# Nanobody substitutions at an interface with CcmA

The target is the bacterial cell shape determination protein CcmA, or possibly one domain of it. Its binding site is a largely acidic surface of strands and adjoining loops.

Target sequence: MAHTVIGAELTIEGEVSSEDAVVIRGMLRGKLTSKEAISVEQGGKVEADVEGASLTVCGVLTGNVKVEDRVDLKTGSKVVGNVKASRFTIADGAQFKGSVDMDVEG

Starting nanobody: QLQLVESGGGLVQAGGSLRLSCTASGSATRMGWFRQGPGKEREFVASIGRILGRTYYVDSVKGRFTISRDNAKNTLYLQMNSLKSEDTAVYYCAANPRGTYRNYDHWGKGTRVTVSS

Predicted structure:
């Protein structure tokens, strides 16, 4: 399975859309859409609305998040914004400010 | 263990319409339709997510087929309009718990659609 990497030295401002998983090591501002999983690695910074299958954050994200499955905030992450997902998990040492809308009916 | 049961297949004239249904025994994050024509590999037709309702279609059916779902009834639909002979296939309902449009691991038994000229 292929994936798209936005490398640590790269800053993108605009819309990024991928049919594959996306890994953010650098800086993205604007909008991010993927048909697959999205990962913001430690050192990555996203100031964008994000839409995908799932999201894992180790770095920093500001914006609204809409995913079909899971949002998973790892230790050391910082997320500000509103989240819509099936599941939301936040590790000890992660920081979150905003709202979460989850489908609790199943 | 999620079970998927398709219905609504049949014989239809070219240019006609048909609506397929798939009832699921529980909820699934992404559901979709695949089809397998005679002597061909199973191919993706369309999918829809539970939370966002995001749809994807293979190019050959865009504008003619519409996927939808009723989450309260755990039911998936495919409205097929302007049918062509190349749409003849066994149509399978599939489910993917991860929400991606790939890697479907739950499948129905299929429902046959035959489009006559």
């Amino acid at each position: 399975m292929a994936h798209t990497v936005i490398g640590a030295e790269l800053t993108i401002e605009g819309e990024v859309s991928s049919e594959d998983a996306v890994v953010i090591r650098g800086m993205l501002r604007g909008k991010l859409t993927s048909k697959e999983a999205i990962s913001v690695e430690q050192g990555g910074k996203v100031e964008a609305d994000v839409e995908g299958a799932s999201l894992t954050v180790c770095g920093v994200l500001t914006g609204n998040v809409k995913v079909e499955d899971r949002v998973d905030l790892k230790t050391g992450s910082k997320v500000v914004g509103n989240v819509k997902a099936s599941r939301f998990t936040i590790a000890d040492g992660a920081q979150f400010k905003g709202s979460v809308d989850m489908d609790v009916e199943g | 263990q999620l079970q998927l049961v398709e219905s609504g297949g049949g014989l239809v004239q070219a240019g006609g319409s048909l609506r397929l249904s798939c009832t699921a025994s529980g909820s699934a994050t992404r559901m979709g339709w695949f089809r397998q024509g005679p002597g061909k590999e199973r191919e993706f037709v369309a999918s829809i997510g539970r939370i966002l309702g995001r749809t994807y279609y293979v190019d050959s059916v865009k504008g003619r087929f519409t996927i939808s779902r009723d989450n309260a009834k755990n039911t998936l639909y495919l409205q097929m309009n302007s049918l062509k002979s190349e749409d003849t296939a066994v149509y399978y309902c599939a489910a993917n718990p991860r929400g991606t449009y790939r890697n479907y691991d739950h499948w129905g038994k299929g429902t046959r659609v035959t489009v006559s000229s």

Numbering is sequential along each chain and follows no antibody scheme. The target's loops supply Glu19, Asp20, Lys35, Glu36, Glu68 and Asp103, while its strands supply Glu51, Lys66, Val67 and Lys84. All structures and binding outcomes here are computed predictions, and experiments might show something different. The starting nanobody is the first lead.

## Trial 1: G49L, I51M and Y101R

Binder Gly49 grazes target Glu68, while binder Ile51 hydrogen-bonds to it through the backbone and also contacts target Lys84 and Asp103. Binder Tyr101 engages target Glu19 and Lys35. Compared with the current lead, the G49L, I51M and Y101R variant is predicted to bind far more weakly. No reliable pose emerges, and no single substitution can be blamed.

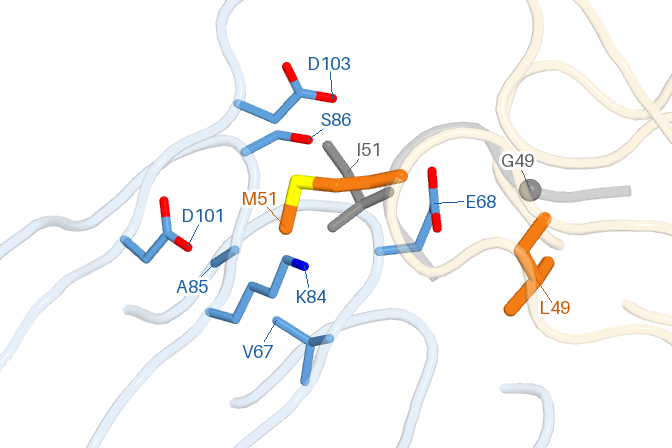
I51M and G49L near target Glu68, Lys84 and Asp103, with old side chains gray, new ones orange and target residues blue. Throughout, dashed lines are the polar contacts of just the one model drawn; the text goes by what most predictions agree on, which may be fewer bonds.

## Trial 2: G99D

Binder Gly99, in the third binding loop (CDR3), lightly touches target Ala53 and Glu68. G99D is predicted to leave the nanobody a weaker binder. Its placement becomes uncertain, but the position may need glycine's small size or backbone freedom.

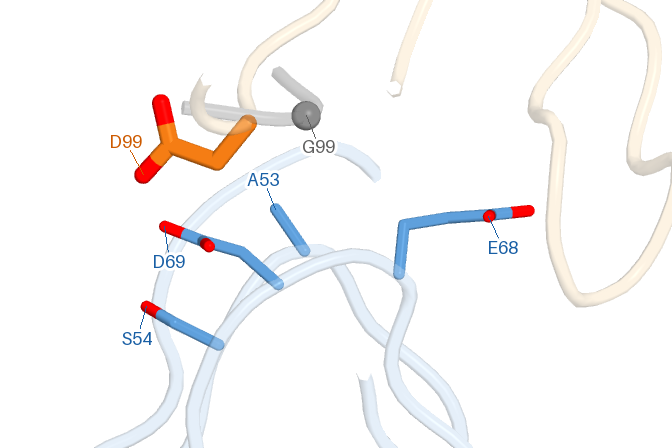
G99D near target Ala53, Glu68 and Asp69.

## Trial 3: Y101W

Binder Tyr101 hydrogen-bonds to target Glu19 and rests against target Lys35. Y101W seems to enhance predicted affinity and is carried forward. The tryptophan packs against target Glu19, Lys35 and Glu36 and forms hydrogen bonds with the backbones of the first two. Its larger ring probably covers these loops better, outweighing a lost salt bridge between binder Arg102 and target Glu36.

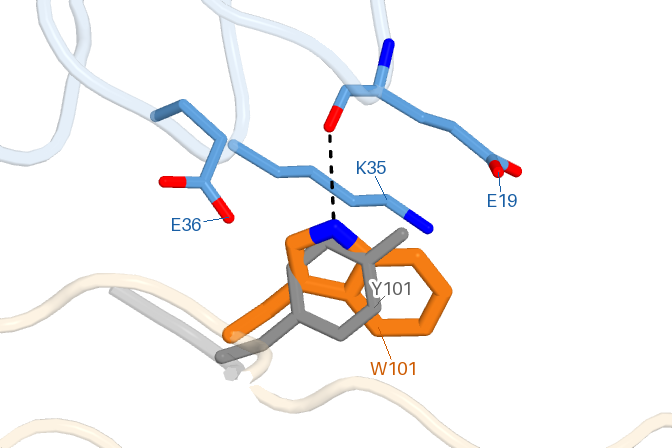
Y101W near target Glu19, Lys35 and Glu36.

## Trial 4: Y56D

Binder Tyr56, at the end of the second binding loop (CDR2), lies against target Lys35. With Y56D, the modelled complex seems more loosely bound. Aspartate scarcely reaches the lysine, and the salt bridge from binder Arg30 to target Glu68 disappears amid other shifts. An opposite charge apparently cannot replace a ring lying along the lysine side chain.

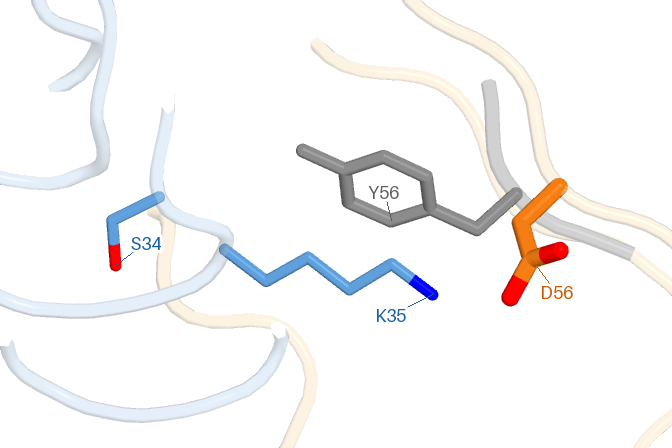
Y56D near target Ser34 and Lys35.

## Trial 5: Y56E, R98N and G99R

Binder Tyr56 contacts target Lys35, while binder Arg98 and Gly99 skim the surface around target Ala53. Against the current lead, predicted binding with Y56E, R98N and G99R is much weaker. The variant has no dependable pose. Losing the ring and crowding the glycine position are plausible causes that this trial cannot separate.

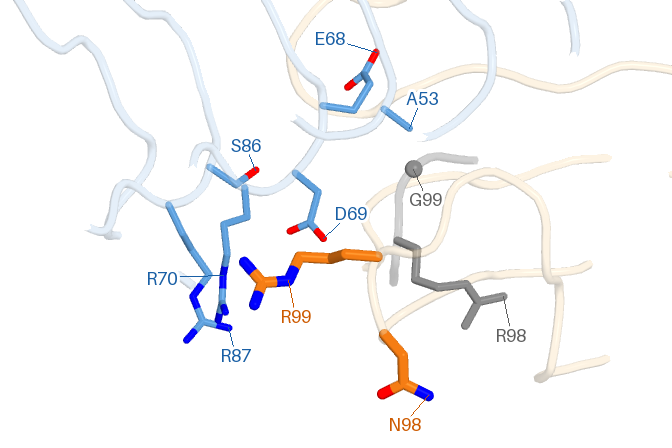
G99R and R98N, laid onto the earlier design's pose, near target Ala53, Glu68 and Asp69.

## Trial 6: P97N

Binder Pro97, in CDR3, makes only marginal contact with target Asp69. P97N is predicted to make the nanobody a far stronger binder and joins the current lead. Asparagine is equally peripheral, but new backbone hydrogen bonds link binder Trp101 and Arg102 to target Glu36, and binder Arg54 to target Glu68. The benefit is probably indirect, with asparagine allowing a loop shape that seats other residues better.

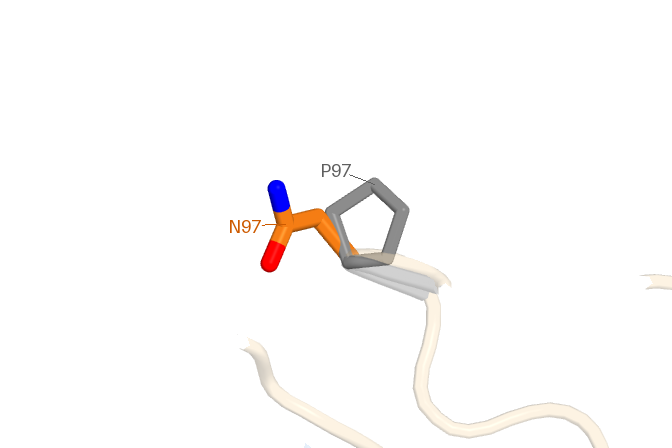
P97N, with no target residue close enough to be drawn.

## Trial 7: Y56N

Binder Tyr56 still rests on target Lys35. Y56N seems to diminish predicted affinity sharply. Asparagine hardly touches the lysine, and binder Leu52 and Thr100 lose their packing against target Lys84 and Ala53, respectively. As with aspartate, a short polar side chain appears unable to supply the ring's broad surface.

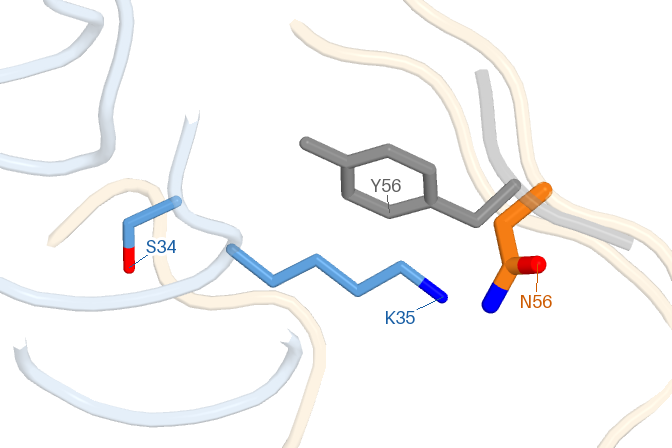
Y56N near target Ser34 and Lys35.

## Trial 8: R98G

Binder Arg98 only brushes target Ala53 and Asp69. With R98G, the computed complex seems less tightly bound. Glycine keeps those faint contacts, but binder Arg54 and Arg102 lose their backbone hydrogen bonds to target Glu68 and Glu36, respectively. Added flexibility may unsettle CDR3, and losing positive charge may also matter beside this acidic surface.

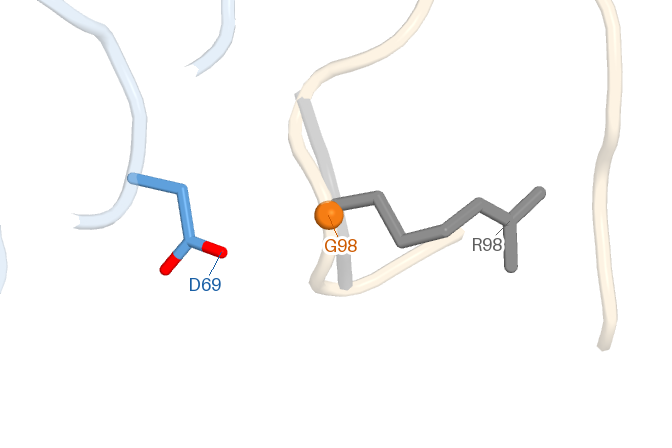
R98G near target Asp69.

## Trial 9: G49S, N97K and T100S

Binder Gly49 and Asn97 graze target Glu68 and Asp69, respectively, and binder Thr100 sits against target Glu36 and Ala53. Relative to the current lead, G49S, N97K and T100S together give far weaker predicted binding.

Each new residue gains a polar contact: binder Ser49 and Ser100 hydrogen-bond to target Glu68 and Glu36, and binder Lys97 forms a salt bridge with target Glu105. However, binder Arg50 and Ile51 lose their backbone hydrogen bonds to target Glu68, which may be worth more than the additions.

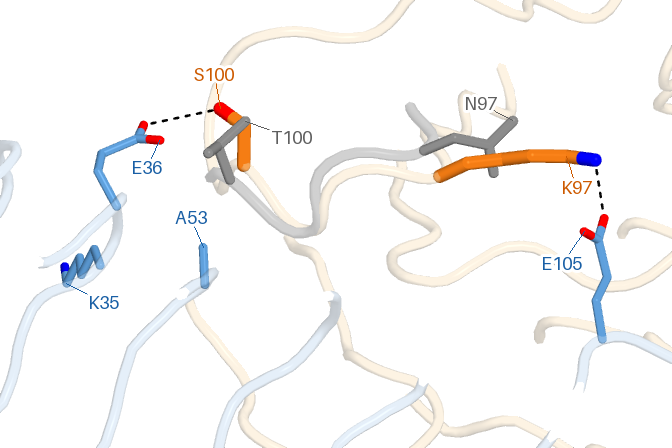
T100S and N97K near target Glu36, Ala53 and Glu105.

## Trial 10: T100R

Binder Thr100 contacts target Glu36 and Ala53. T100R is expected to leave the nanobody a weaker binder. Arginine packs against the glutamate without forming a salt bridge and loses the alanine contact. The three backbone hydrogen bonds gained with P97N also vanish, suggesting that a long side chain disturbs the loop's seating.

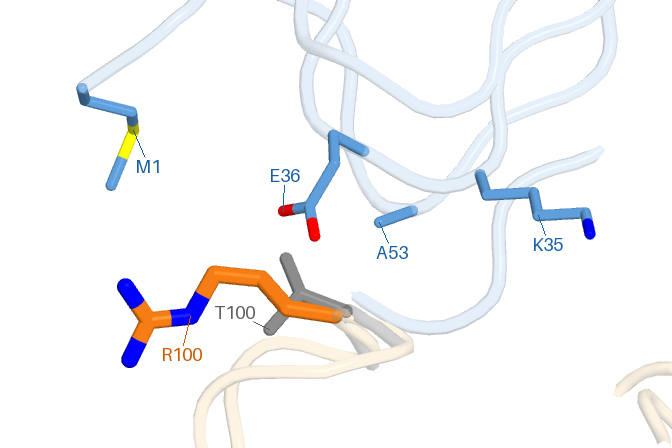
T100R near target Lys35, Glu36 and Ala53.

## Trial 11: I51Q, L52F and R102H

Binder Ile51 and Leu52 both contact target Lys84 and form backbone hydrogen bonds to target Glu68, while binder Arg102 pairs with target Asp20. Combining I51Q, L52F and R102H seems to reduce predicted affinity. Glutamine packs only against target Asp103, and phenylalanine retains most of the leucine's packing. Both backbone bonds and the salt bridge are lost, so the cost may arise in either loop.

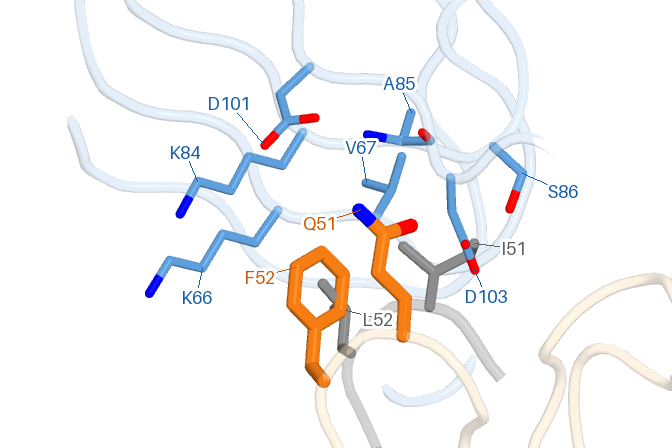
I51Q and L52F near target Lys66, Val67, Lys84 and Asp103.

## Trial 12: I51L, G53R and Y56F

Binder Ile51 lies against target Glu68, Lys84, Ser86 and Asp103. Binder Gly53 skims target Glu68, and binder Tyr56 contacts target Lys35. With I51L, G53R and Y56F, the modelled complex seems more tightly bound, and all three enter the current lead.

Leucine keeps the backbone hydrogen bond to target Glu68 and packs against target Lys84, Ala85 and Asp103. Phenylalanine preserves the ring contact, while arginine makes little contact. Better nonpolar fit or added positive charge could explain the gain, but no substitution is tested alone.

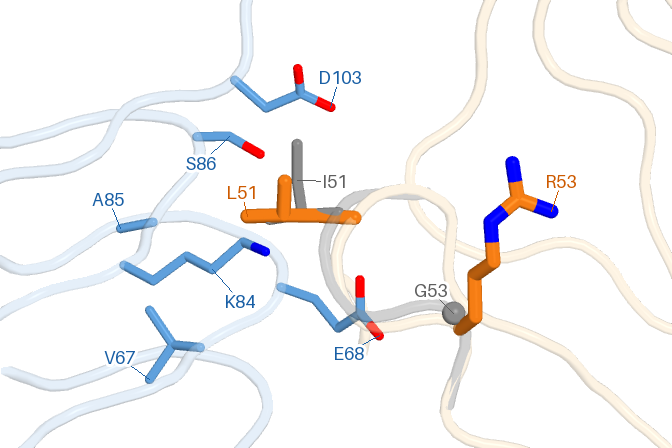
I51L and G53R near target Glu68, Lys84, Ala85 and Asp103.

## Trial 13: G99M

Binder Gly99 lightly touches target Lys35, Ala53 and Glu68. Versus the current lead, G99M is predicted to bind far more weakly. Methionine reaches target Asp69, but binder Thr29 and Arg30 release target Glu68, and binder Arg50 loses its hydrogen bond to target Ser86. Accommodating a side chain here probably shifts the nanobody on the target.

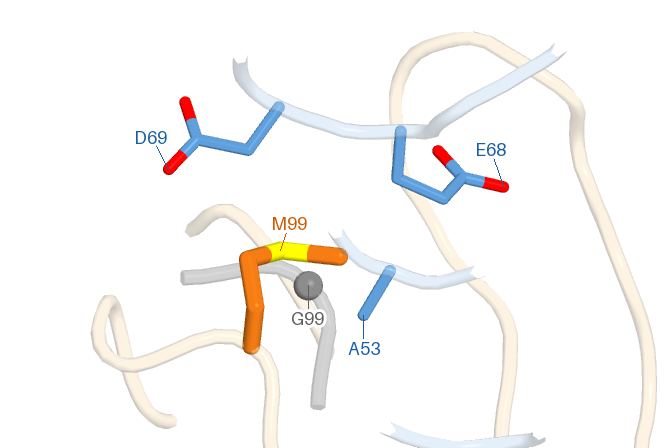
G99M near target Ala53, Glu68 and Asp69.

## Trial 14: R102Y

Binder Arg102 forms a salt bridge with target Asp20 and a backbone hydrogen bond to target Glu36. R102Y leaves the nanobody a weaker binder in the prediction. Tyrosine loses both interactions and simply rests against the glutamate, which suggests that this acidic patch favors positive charge over aromatic surface.

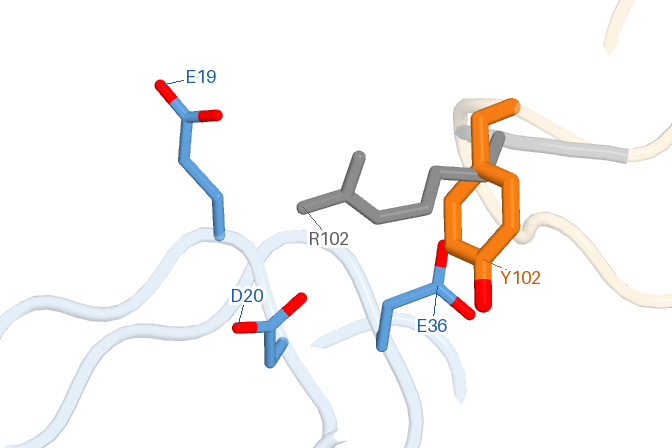
R102Y near target Glu19, Asp20 and Glu36.

## Trial 15: R54W

Binder Arg54 forms a salt bridge with target Glu51 and hydrogen-bonds to the backbone of target Ser34. R54W seems to lower predicted affinity. Tryptophan spreads across target Thr33, Ser34, Lys35, Glu51 and Gly52 and adds a backbone hydrogen bond to target Glu68. The wider contact apparently does not repay the lost charge pair.

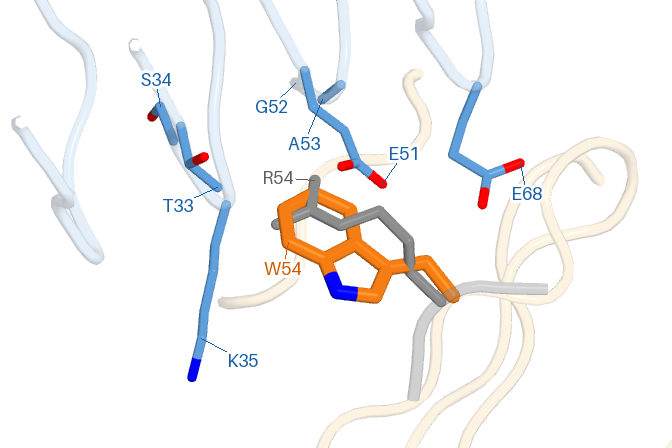
R54W near target Thr33, Ser34, Lys35, Glu51 and Gly52.

## Trial 16: F56M

Binder Phe56 lies against target Lys35. With F56M, the computed complex seems much more loosely bound. Methionine still packs against the lysine, so the contacts do not explain the result. A preference for a flat aromatic ring would fit all the variants at this position.

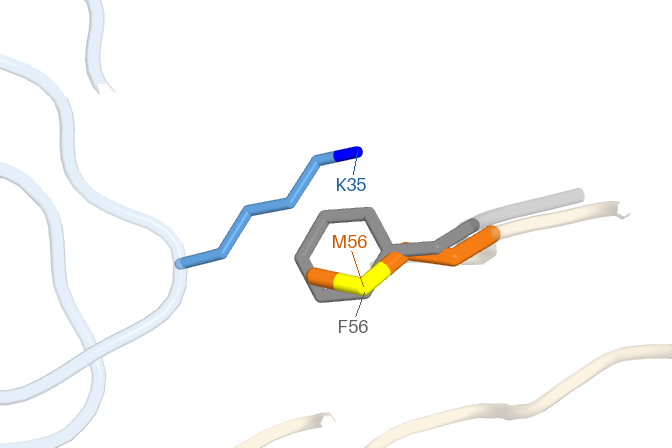
F56M near target Lys35.

## Final design

The best design is the lead from trial 12, which carries I51L, G53R, Y56F, P97N and Y101W. It is predicted to bind far more strongly than the starting nanobody, and its interface is modelled with confidence.

Final sequence: QLQLVESGGGLVQAGGSLRLSCTASGSATRMGWFRQGPGKEREFVASIGRLLRRTFYVDSVKGRFTISRDNAKNTLYLQMNSLKSEDTAVYYCAANNRGTWRNYDHWGKGTRVTVSS

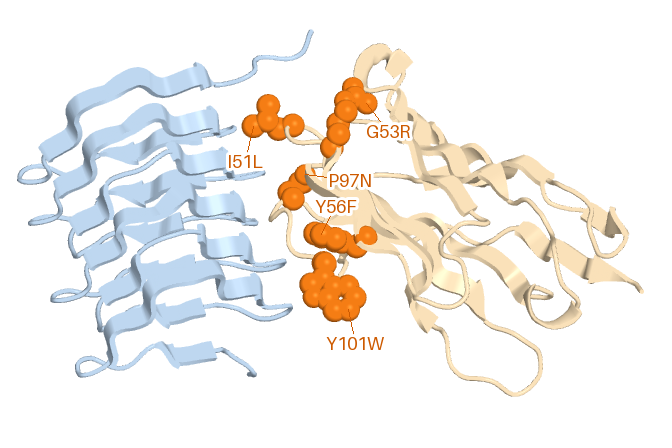
The whole final complex, with the target pale blue, the binder pale orange and side chains that differ from the start as orange spheres.

## What the predictions favor against CcmA

Target Glu68 is the hub of the modelled interface, contacted by binder Thr29 and Arg30 and hydrogen-bonded by the backbone of binder residues 50 to 52. The predictions favor aliphatic side chains at binder positions 51 and 52, packed around target Lys84. They also favor arginines facing acidic residues: binder Arg50 with target Asp103 and Glu105, binder Arg54 with target Glu51, and binder Arg102 with target Asp20.

Around target Lys35, aromatic rings are preferred, with phenylalanine or tyrosine at binder position 56 and tryptophan at 101. The binder's CDR3 fares best with Asn97, Arg98, Gly99 and the compact Thr100, which probably help present its backbone to target Glu36.

The predictions disfavor adding a side chain at binder position 99, lengthening the one at 100, removing the ring at 56, or exchanging the arginines at 54 and 102 for aromatics. New side-chain contacts appear to be a poor trade when they cost the backbone hydrogen bonds from binder residues 50 to 52.